# Editing a nanobody against a peptidase C39 domain

The surface this nanobody covers on its target, a peptidase C39 domain-containing protein, is made mostly of helices and their adjoining loops, with a little strand at the edges. It mixes hydrophobic side chains with charged ones.

Target sequence: MKNPQTRALMIGKYGCLAMCYLYCMGIIPESEGEMIKHISTAMDKGLLDEECTVLNASALLHFFTGKNWHVEKKEIKDISRIKGPTPVRYVYFDEKGKEHGHWVVVEDGKIVFNSISNSVCVKIGKPASARIITLYK

Starting nanobody: QVQLQESGGGLVQPGGSLRLSCAASGDISSFGRMGWYRQSPGKQRELVATIYGYGNTDHVYSVKGRFTISRENAKNAWYLQMNSLKPEDTGVYYCHALSFRREKSWGQGTQVTVSS

Co-folded model of the target and the binder:
């Protein structure tokens, strides 16, 4: 699905994890338009699907940095011990029991990047999982 | 901490050209973003052009077709080629870099003056 209007919508709805990875790698754009451009480039390269699913996190990070990264999924209950910049998924369950999730970047125990400034997931939810990023030596 | 030093500024007539250089004290292949900003008299510092570590470039509308950002990893430097200069381009030009560890570096600035 390569309709420009649909792509922009999907990036806005589902692109938060991809944006978190870019933030961790220093691809910090001056505008929302620049962020959309980066995500769209990754989609054109087949690193993200049309719904912004990160198909291979290490490959995504390698494309943007030229370096080899390892990414480990880890369940977490709080952010207090997270040191380096790390994507973290916050989750809450609504009145009907439906799960809602949103990704932010945490560094030194604090949220330092959030693509949605008033995210309900962050306000009333809890951290549930992290993507631990390390550089191969 | 990577240190950045601009060079190449000066006085030029309208329609002229200048090439700015930013020399880095460290390996620029570790930068996620490199760029140029300017501060015109009476205005806030504004982005001019950006080159990302993966190769993509962006230029603000007012300089498209006239300015070109580029880099040379072997020399740990990036450049701003400024053609068809206008009096409105007058200002202090700063180079800026952001590493993949999100460390920020700024140069000291170089004056560009476009006047008769």
């Amino acid at each position: 699905m390569k309709n420009p209007q649909t792509r922009a919508l999907m990036i806005g709805k589902y692109g938060c994890l991809a944006m978190c990875y870019l933030y961790c790698m220093g691809i910090i754009p001056e505008s929302e338009g620049e962020m959309i451009k980066h995500i769209s480039t990754a989609m054109d390269k087949g690193l993200l699907d049309e719904e912004c699913t990160v198909l291979n996190a290490s490959a995504l990070l390698h494309f943007f940095t030229g370096k080899n990264w390892h990414v480990e999924k880890k369940e977490i209950k709080d952010i207090s011990r997270i040191k380096g910049p790390t994507p973290v998924r916050y989750v809450y369950f609504d009145e009907k029991g439906k799960e809602h999730g949103h990704w932010v970047v945490v560094e030194d125990g604090k949220i330092v990047f959030n693509s949605i400034s008033n995210s309900v997931c962050v306000k009333i939810g809890k951290p549930a999982s992290a993507r631990i990023i390390t550089l191969y030596k | 901490q990577v240190q950045l030093q601009e060079s190449g500024g000066g006085l030029v007539q309208p329609g002229g050209s200048l090439r700015l250089s930013c020399a880095a004290s460290g390996d620029i292949s570790s930068f996620g973003r490199m760029g140029w900003y300017r501060q015109s008299p009476g205005k806030q510092r504004e982005l001019v052009a950006t080159i990302y570590g993966y190769g993509n470039t962006d230029h603000v509308y007012s300089v498209k077709g006239r300015f070109t950002i580029s880099r040379e990893n072997a020399k740990n430097a990036w450049y701003l080629q400024m053609n068809s200069l206008k009096p409105e381009d007058t200002g202090v030009y700063y180079c800026h870099a952001l590493s993949f560890r999100r460390e920020k570096s700024w140069g000291q600035g170089t004056q560009v003056t476009v006047s008769s």

Every structure and binding outcome here is a computer prediction, not a measurement. Numbering is sequential along each chain, with no antibody scheme. Each variant is built on and compared with the reference, meaning the best design so far.

## 1. Leu98 and Arg101

With valine in place of Leu98 and lysine in place of Arg101, both in CDR3, predicted binding is equivalent to the reference. Valine keeps leucine's contact with target Gly26 but no longer reaches Ile28, and neither side chain at binder position 101 holds a lasting contact. The starting design remains the reference.

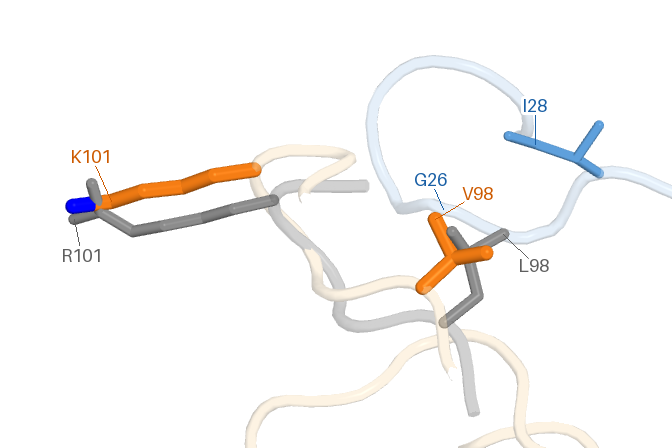
Valine in place of Leu98 and lysine in place of Arg101, with old side chains gray, new ones orange, and target Gly26 and Ile28 blue. Each close-up shows one of several predicted models, with close polar atoms joined by dashes; the text counts only contacts that most of the models share.

## 2. Gly32

The variant with proline in place of Gly32 is predicted to bind worse. This CDR1 glycine grazes target Met25, Gly26 and Ile27. With proline the model cannot place the binder reliably, perhaps because the ring crowds that surface or restricts the loop's backbone.

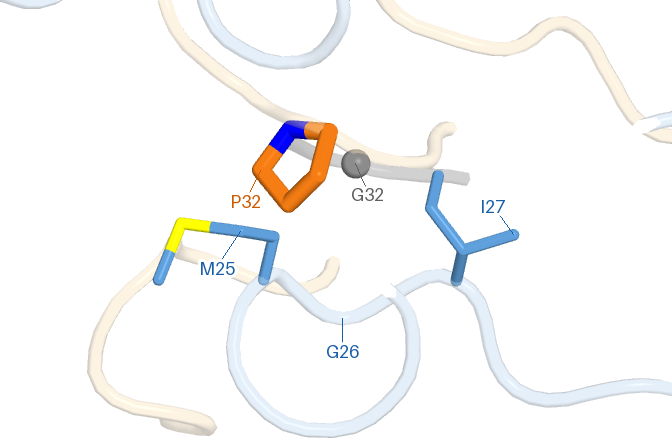
Proline in place of Gly32, with target Met25, Gly26 and Ile27.

## 3. Asp58

Glutamate in place of Asp58, in CDR2, is predicted to bind as well as the reference. Both acids form a salt bridge with target Lys37 while sitting near the like charge of Glu34. The longer one also rests against Glu34, but binder Tyr52 loses its hydrogen bond to target His38. The edit is not kept.

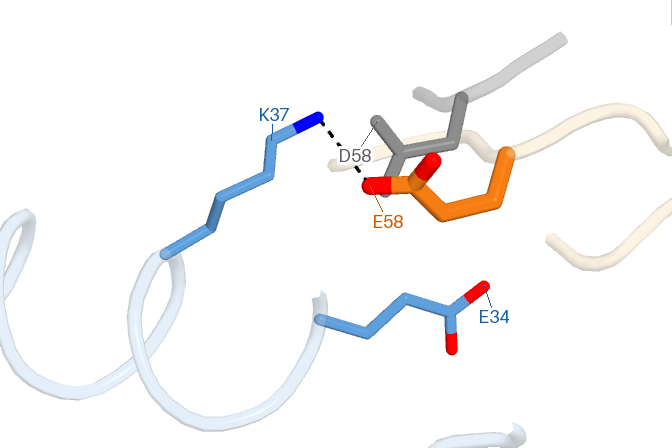
Glutamate in place of Asp58, with target Glu34 and Lys37.

## 4. Asp58

With tyrosine in place of Asp58, the binder is expected to hold the target as tightly as the reference does. The ring lies against target Glu30 and Glu34, removing both the salt bridge and the charge repulsion, which may offset each other. Binder Tyr52 again loses its bond to target His38, and the reference stands.

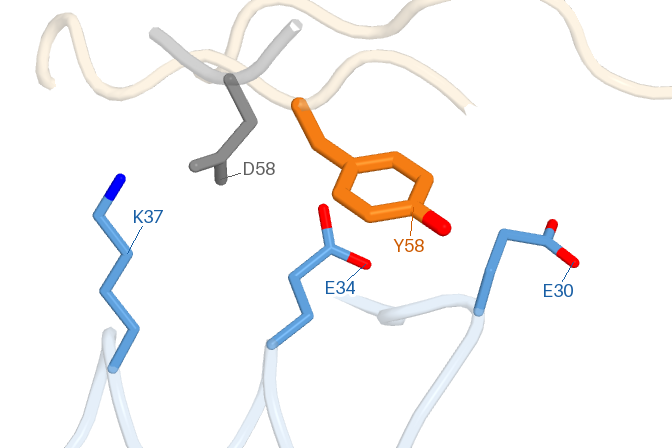
Tyrosine in place of Asp58, with target Glu30, Glu34 and Lys37.

## 5. Phe100

Tryptophan in place of Phe100 is judged worse for predicted binding. The CDR3 phenylalanine nestles against target Met25, Lys67 and Trp69. The variant has no dependable modelled complex, so poor fit of the larger ring is only an inference.

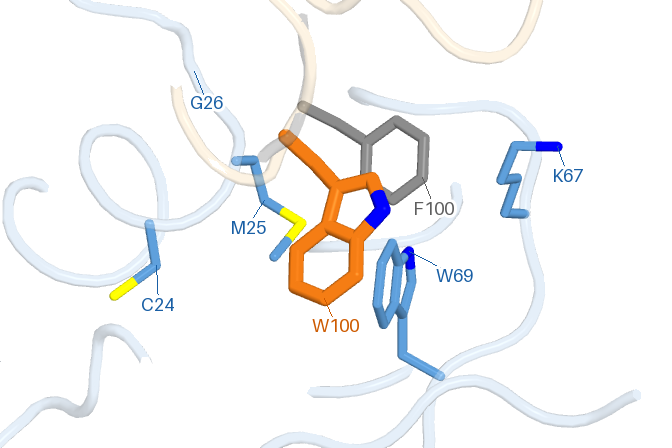
Tryptophan in place of Phe100, with target residues including Met25, Lys67 and Trp69.

## 6. Leu98

The variant with tyrosine in place of Leu98 is expected to bind worse. Leucine lies against target Gly26 and Ile28, whereas tyrosine leaves the binder's placement uncertain. Since valine is tolerated, space beside this target loop may be limited.

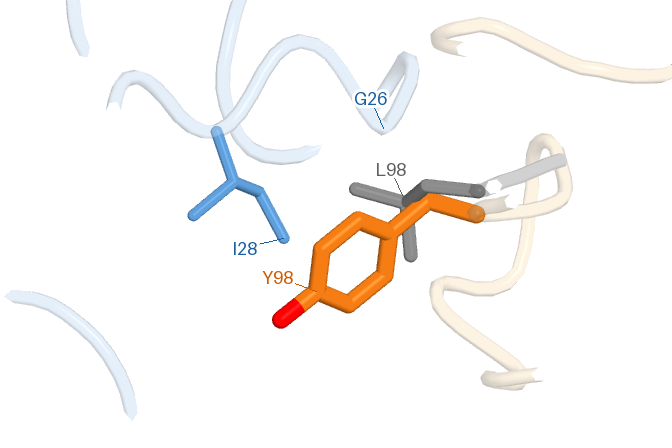
Tyrosine in place of Leu98, with target Gly26 and Ile28.

## 7. Gly32

Against the reference, arginine in place of Gly32 is predicted to bind worse, and no convincing complex emerges. Two very different replacements now fare poorly, suggesting that glycine's close approach to target Met25, Gly26 and Ile27 leaves little room for a side chain.

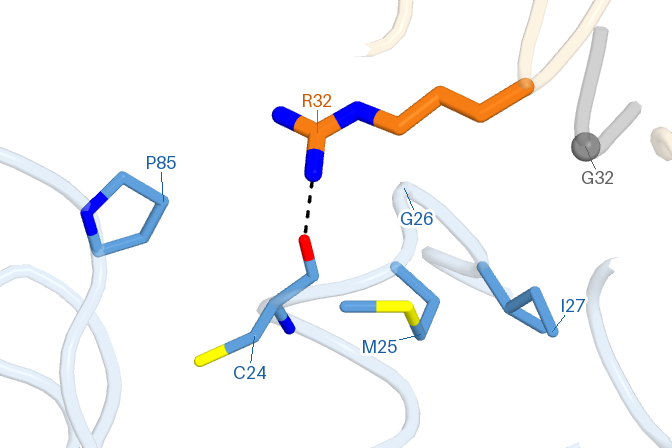
Arginine in place of Gly32, with target residues including Met25, Gly26 and Ile27.

## 8. Ser29

With arginine in place of Ser29, in CDR1, modelled binding stays about as tight. Serine only brushes target Thr65 and Lys67, and arginine only brushes Lys67. The position appears peripheral, and the edit is not kept.

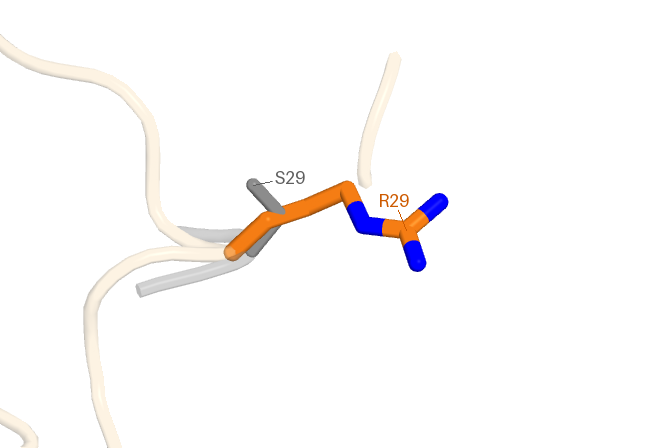
Arginine in place of Ser29, with no target residue close enough to draw.

## 9. Gly53 and Tyr54

Phenylalanine in place of Gly53, together with tryptophan in place of Tyr54, gives worse predicted binding. In the reference, this CDR2 glycine skims target Phe64, while the tyrosine hydrogen-bonds to target His38 and sits against His38, Phe63 and Phe64. The variant cannot be placed with confidence. Crowding is plausible, but neither edit can be blamed individually.

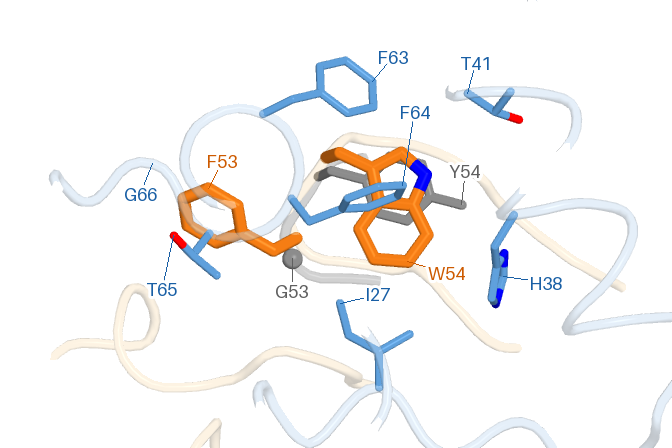
Phenylalanine in place of Gly53 and tryptophan in place of Tyr54, with target residues including His38, Phe63 and Phe64.

## 10. Tyr54

The variant with glutamine in place of Tyr54 is computed to bind worse, and its position on the target is unresolved. Glutamine can form hydrogen bonds but offers no ring to target His38, Phe63 and Phe64. That suggests aromatic packing is what counts here.

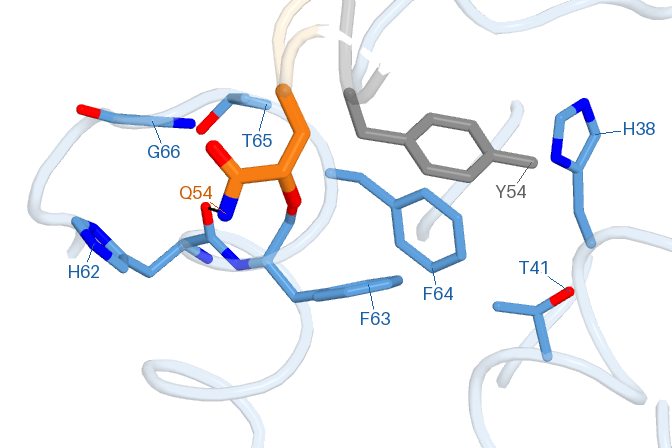
Glutamine in place of Tyr54, with target residues including His38, Phe63 and Phe64.

## 11. Tyr54 and Leu98

Phenylalanine in place of Tyr54, with valine in place of Leu98, is predicted to bind better than the reference. Phenylalanine gives up the hydrogen bond to target His38, keeps the ring contacts and adds target Ile27. Valine again touches only target Gly26.

Nearby, binder Asn56 gains hydrogen bonds to target His38 and Thr41, while binder Tyr52 loses its bond to His38 and binder Asp58 its salt bridge. A nonpolar ring plausibly suits this largely hydrophobic patch, though the pairing prevents firm credit. Both edits enter the reference.

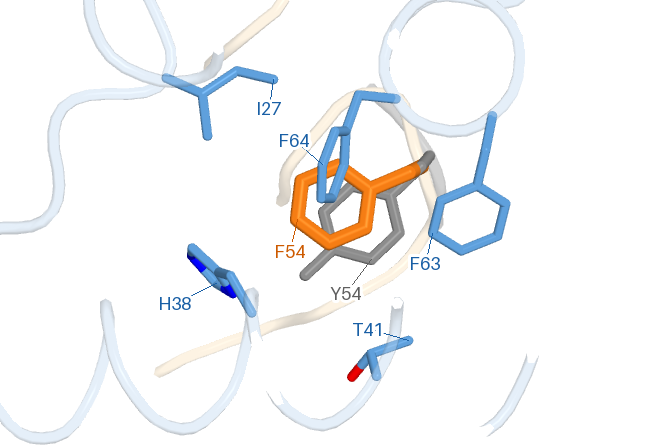
Phenylalanine in place of Tyr54, with target Ile27, His38, Thr41, Phe63 and Phe64.

## 12. Gly53

With serine in place of Gly53, the binder is expected to grip the target more tightly. Where glycine merely skims target Phe64, serine hydrogen-bonds to its backbone. A small polar side chain apparently fits the gap and finds a partner there. Ser53 is carried forward.

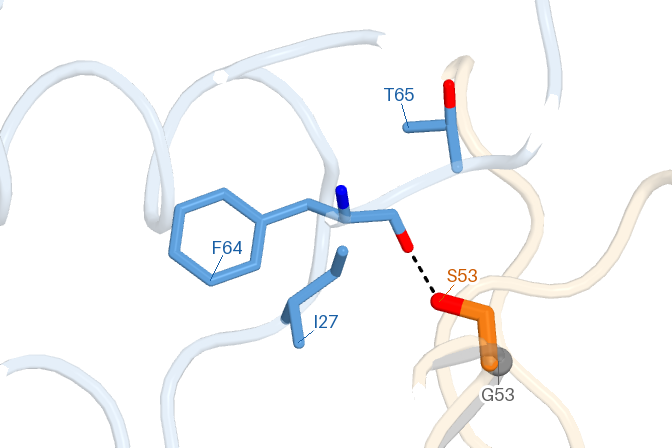
Serine in place of Gly53, with target Ile27, Phe64 and Thr65.

## 13. Tyr52 and Asp58

Threonine in place of Tyr52, combined with glutamate in place of Asp58, improves predicted binding. Threonine retains target Ile27 and His38 but gives up Pro29 and the hydrogen bond to Glu34. Glutamate restores the salt bridge to target Lys37.

Binder Arg33 trades its hydrogen bond to the target Ile28 backbone for a salt bridge with Glu34, and binder Phe54 reaches target Leu22. Removing the bulky tyrosine may let these neighbours settle. Glutamate alone makes little predicted difference in variant 3, but that is a different background, so credit stays shared. Both edits are kept.

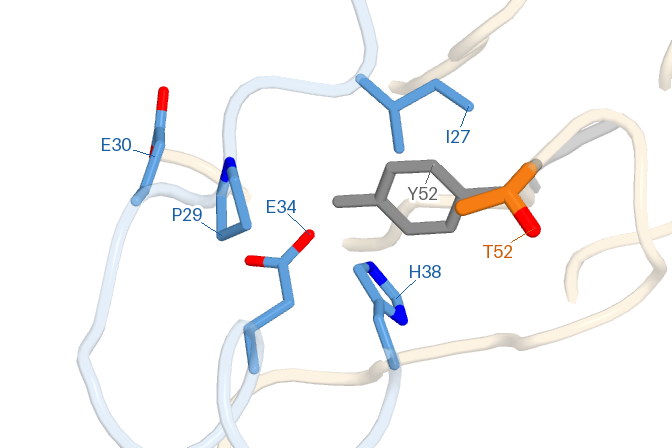
Threonine in place of Tyr52, with target residues including Ile27, Glu34 and His38.

## 14. Phe100

The variant with tyrosine in place of Phe100 is predicted to bind far worse. The reference phenylalanine now lies against target Met25, Thr65 and Lys67, and one added hydroxyl leaves no trustworthy complex. The site may be too snug for anything larger.

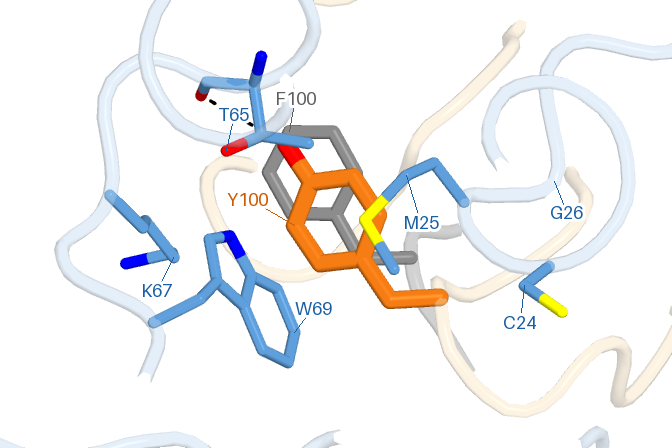
Tyrosine in place of Phe100, with target residues including Met25, Thr65 and Lys67.

## 15. Ser30

Compared with the reference, glutamate in place of Ser30, in CDR1, is predicted to bind better. Serine hardly reaches target Lys67, whereas the longer, negative side chain forms a salt bridge with it. That seems to outweigh lost packing between binder Asn56 and target Thr41. The edit joins the reference.

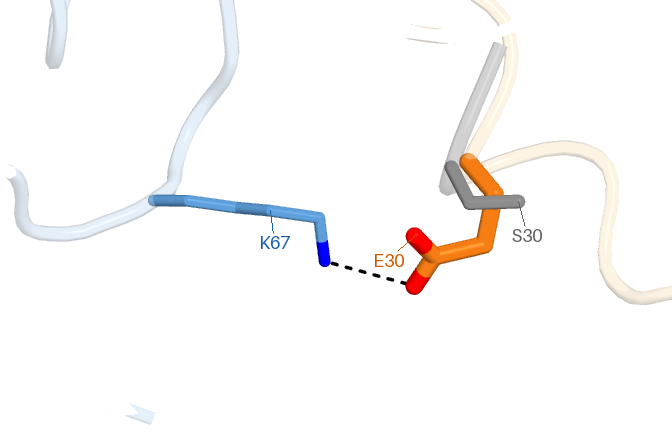
Glutamate in place of Ser30, with target Lys67.

## 16. Ser53 and Phe100

With histidine in place of Ser53 and tryptophan in place of Phe100, the binder is expected to hold far less tightly. The edits replace the serine bonded to target Phe64 and the ring seated against target Met25, Thr65 and Lys67. Both add bulk, but with no reliable complex their effects cannot be separated.

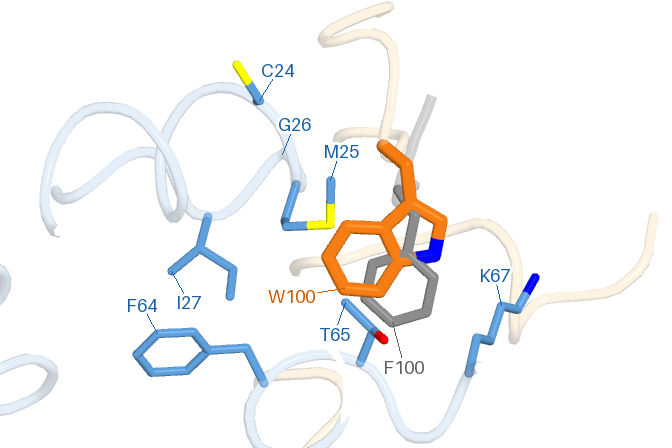
Tryptophan in place of Phe100, with target residues including Met25, Thr65 and Lys67.

## 17. Phe100

Tryptophan in place of Phe100, on its own, gives far worse predicted binding. The ring keeps target Lys67 and reaches Trp69 and Leu135, but leaves Met25 and Thr65. It appears displaced from phenylalanine's seat, and this edit alone could account for the drop in variant 16.

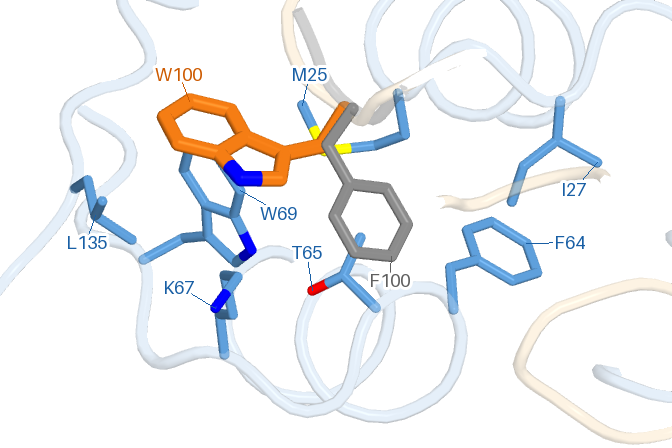
Tryptophan in place of Phe100, with target residues including Met25, Thr65, Lys67, Trp69 and Leu135.

## What this target wants

The best design is variant 15, predicted to bind far better than the start, with a confidently modelled interface. It carries Glu30, Thr52, Ser53, Phe54, Glu58 and Val98.

Final nanobody: QVQLQESGGGLVQPGGSLRLSCAASGDISEFGRMGWYRQSPGKQRELVATITSFGNTEHVYSVKGRFTISRENAKNAWYLQMNSLKPEDTGVYYCHAVSFRREKSWGQGTQVTVSS

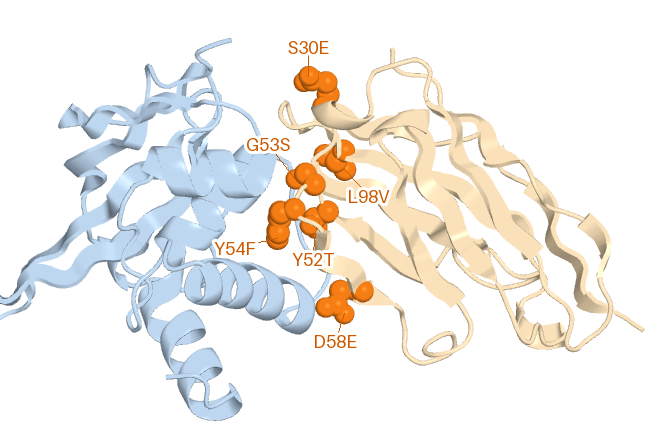
The final complex, with the target pale blue, the binder pale orange and side chains that differ from the start as orange spheres.

The predictions favor two phenylalanines as anchors: binder Phe54 against target Leu22, Ile27, His38, Phe63 and Phe64, and binder Phe100 against target Met25, Thr65 and Lys67. Beside Phe54 they favor small polar residues, with binder Ser53 bonding to the target backbone and Thr52 adopted together with Glu58. Binder Asn56 adds hydrogen bonds to target His38 and Thr41.

Complementary charges surround these anchors. Binder Glu30 and Glu58 pair with target Lys67 and Lys37, while binder Arg33 and Arg102 pair with target Glu34 and Glu107. Framework Tyr37 and Leu47 cover target Glu30. The arginines and framework residues are never varied, so their importance is untested.

Where the binder approaches closely, the predictions favor restraint: keep glycine at binder position 32 and valine or leucine at 98. Avoid proline or arginine at 32, glutamine at 54, tyrosine at 98, and rings larger than phenylalanine at 100.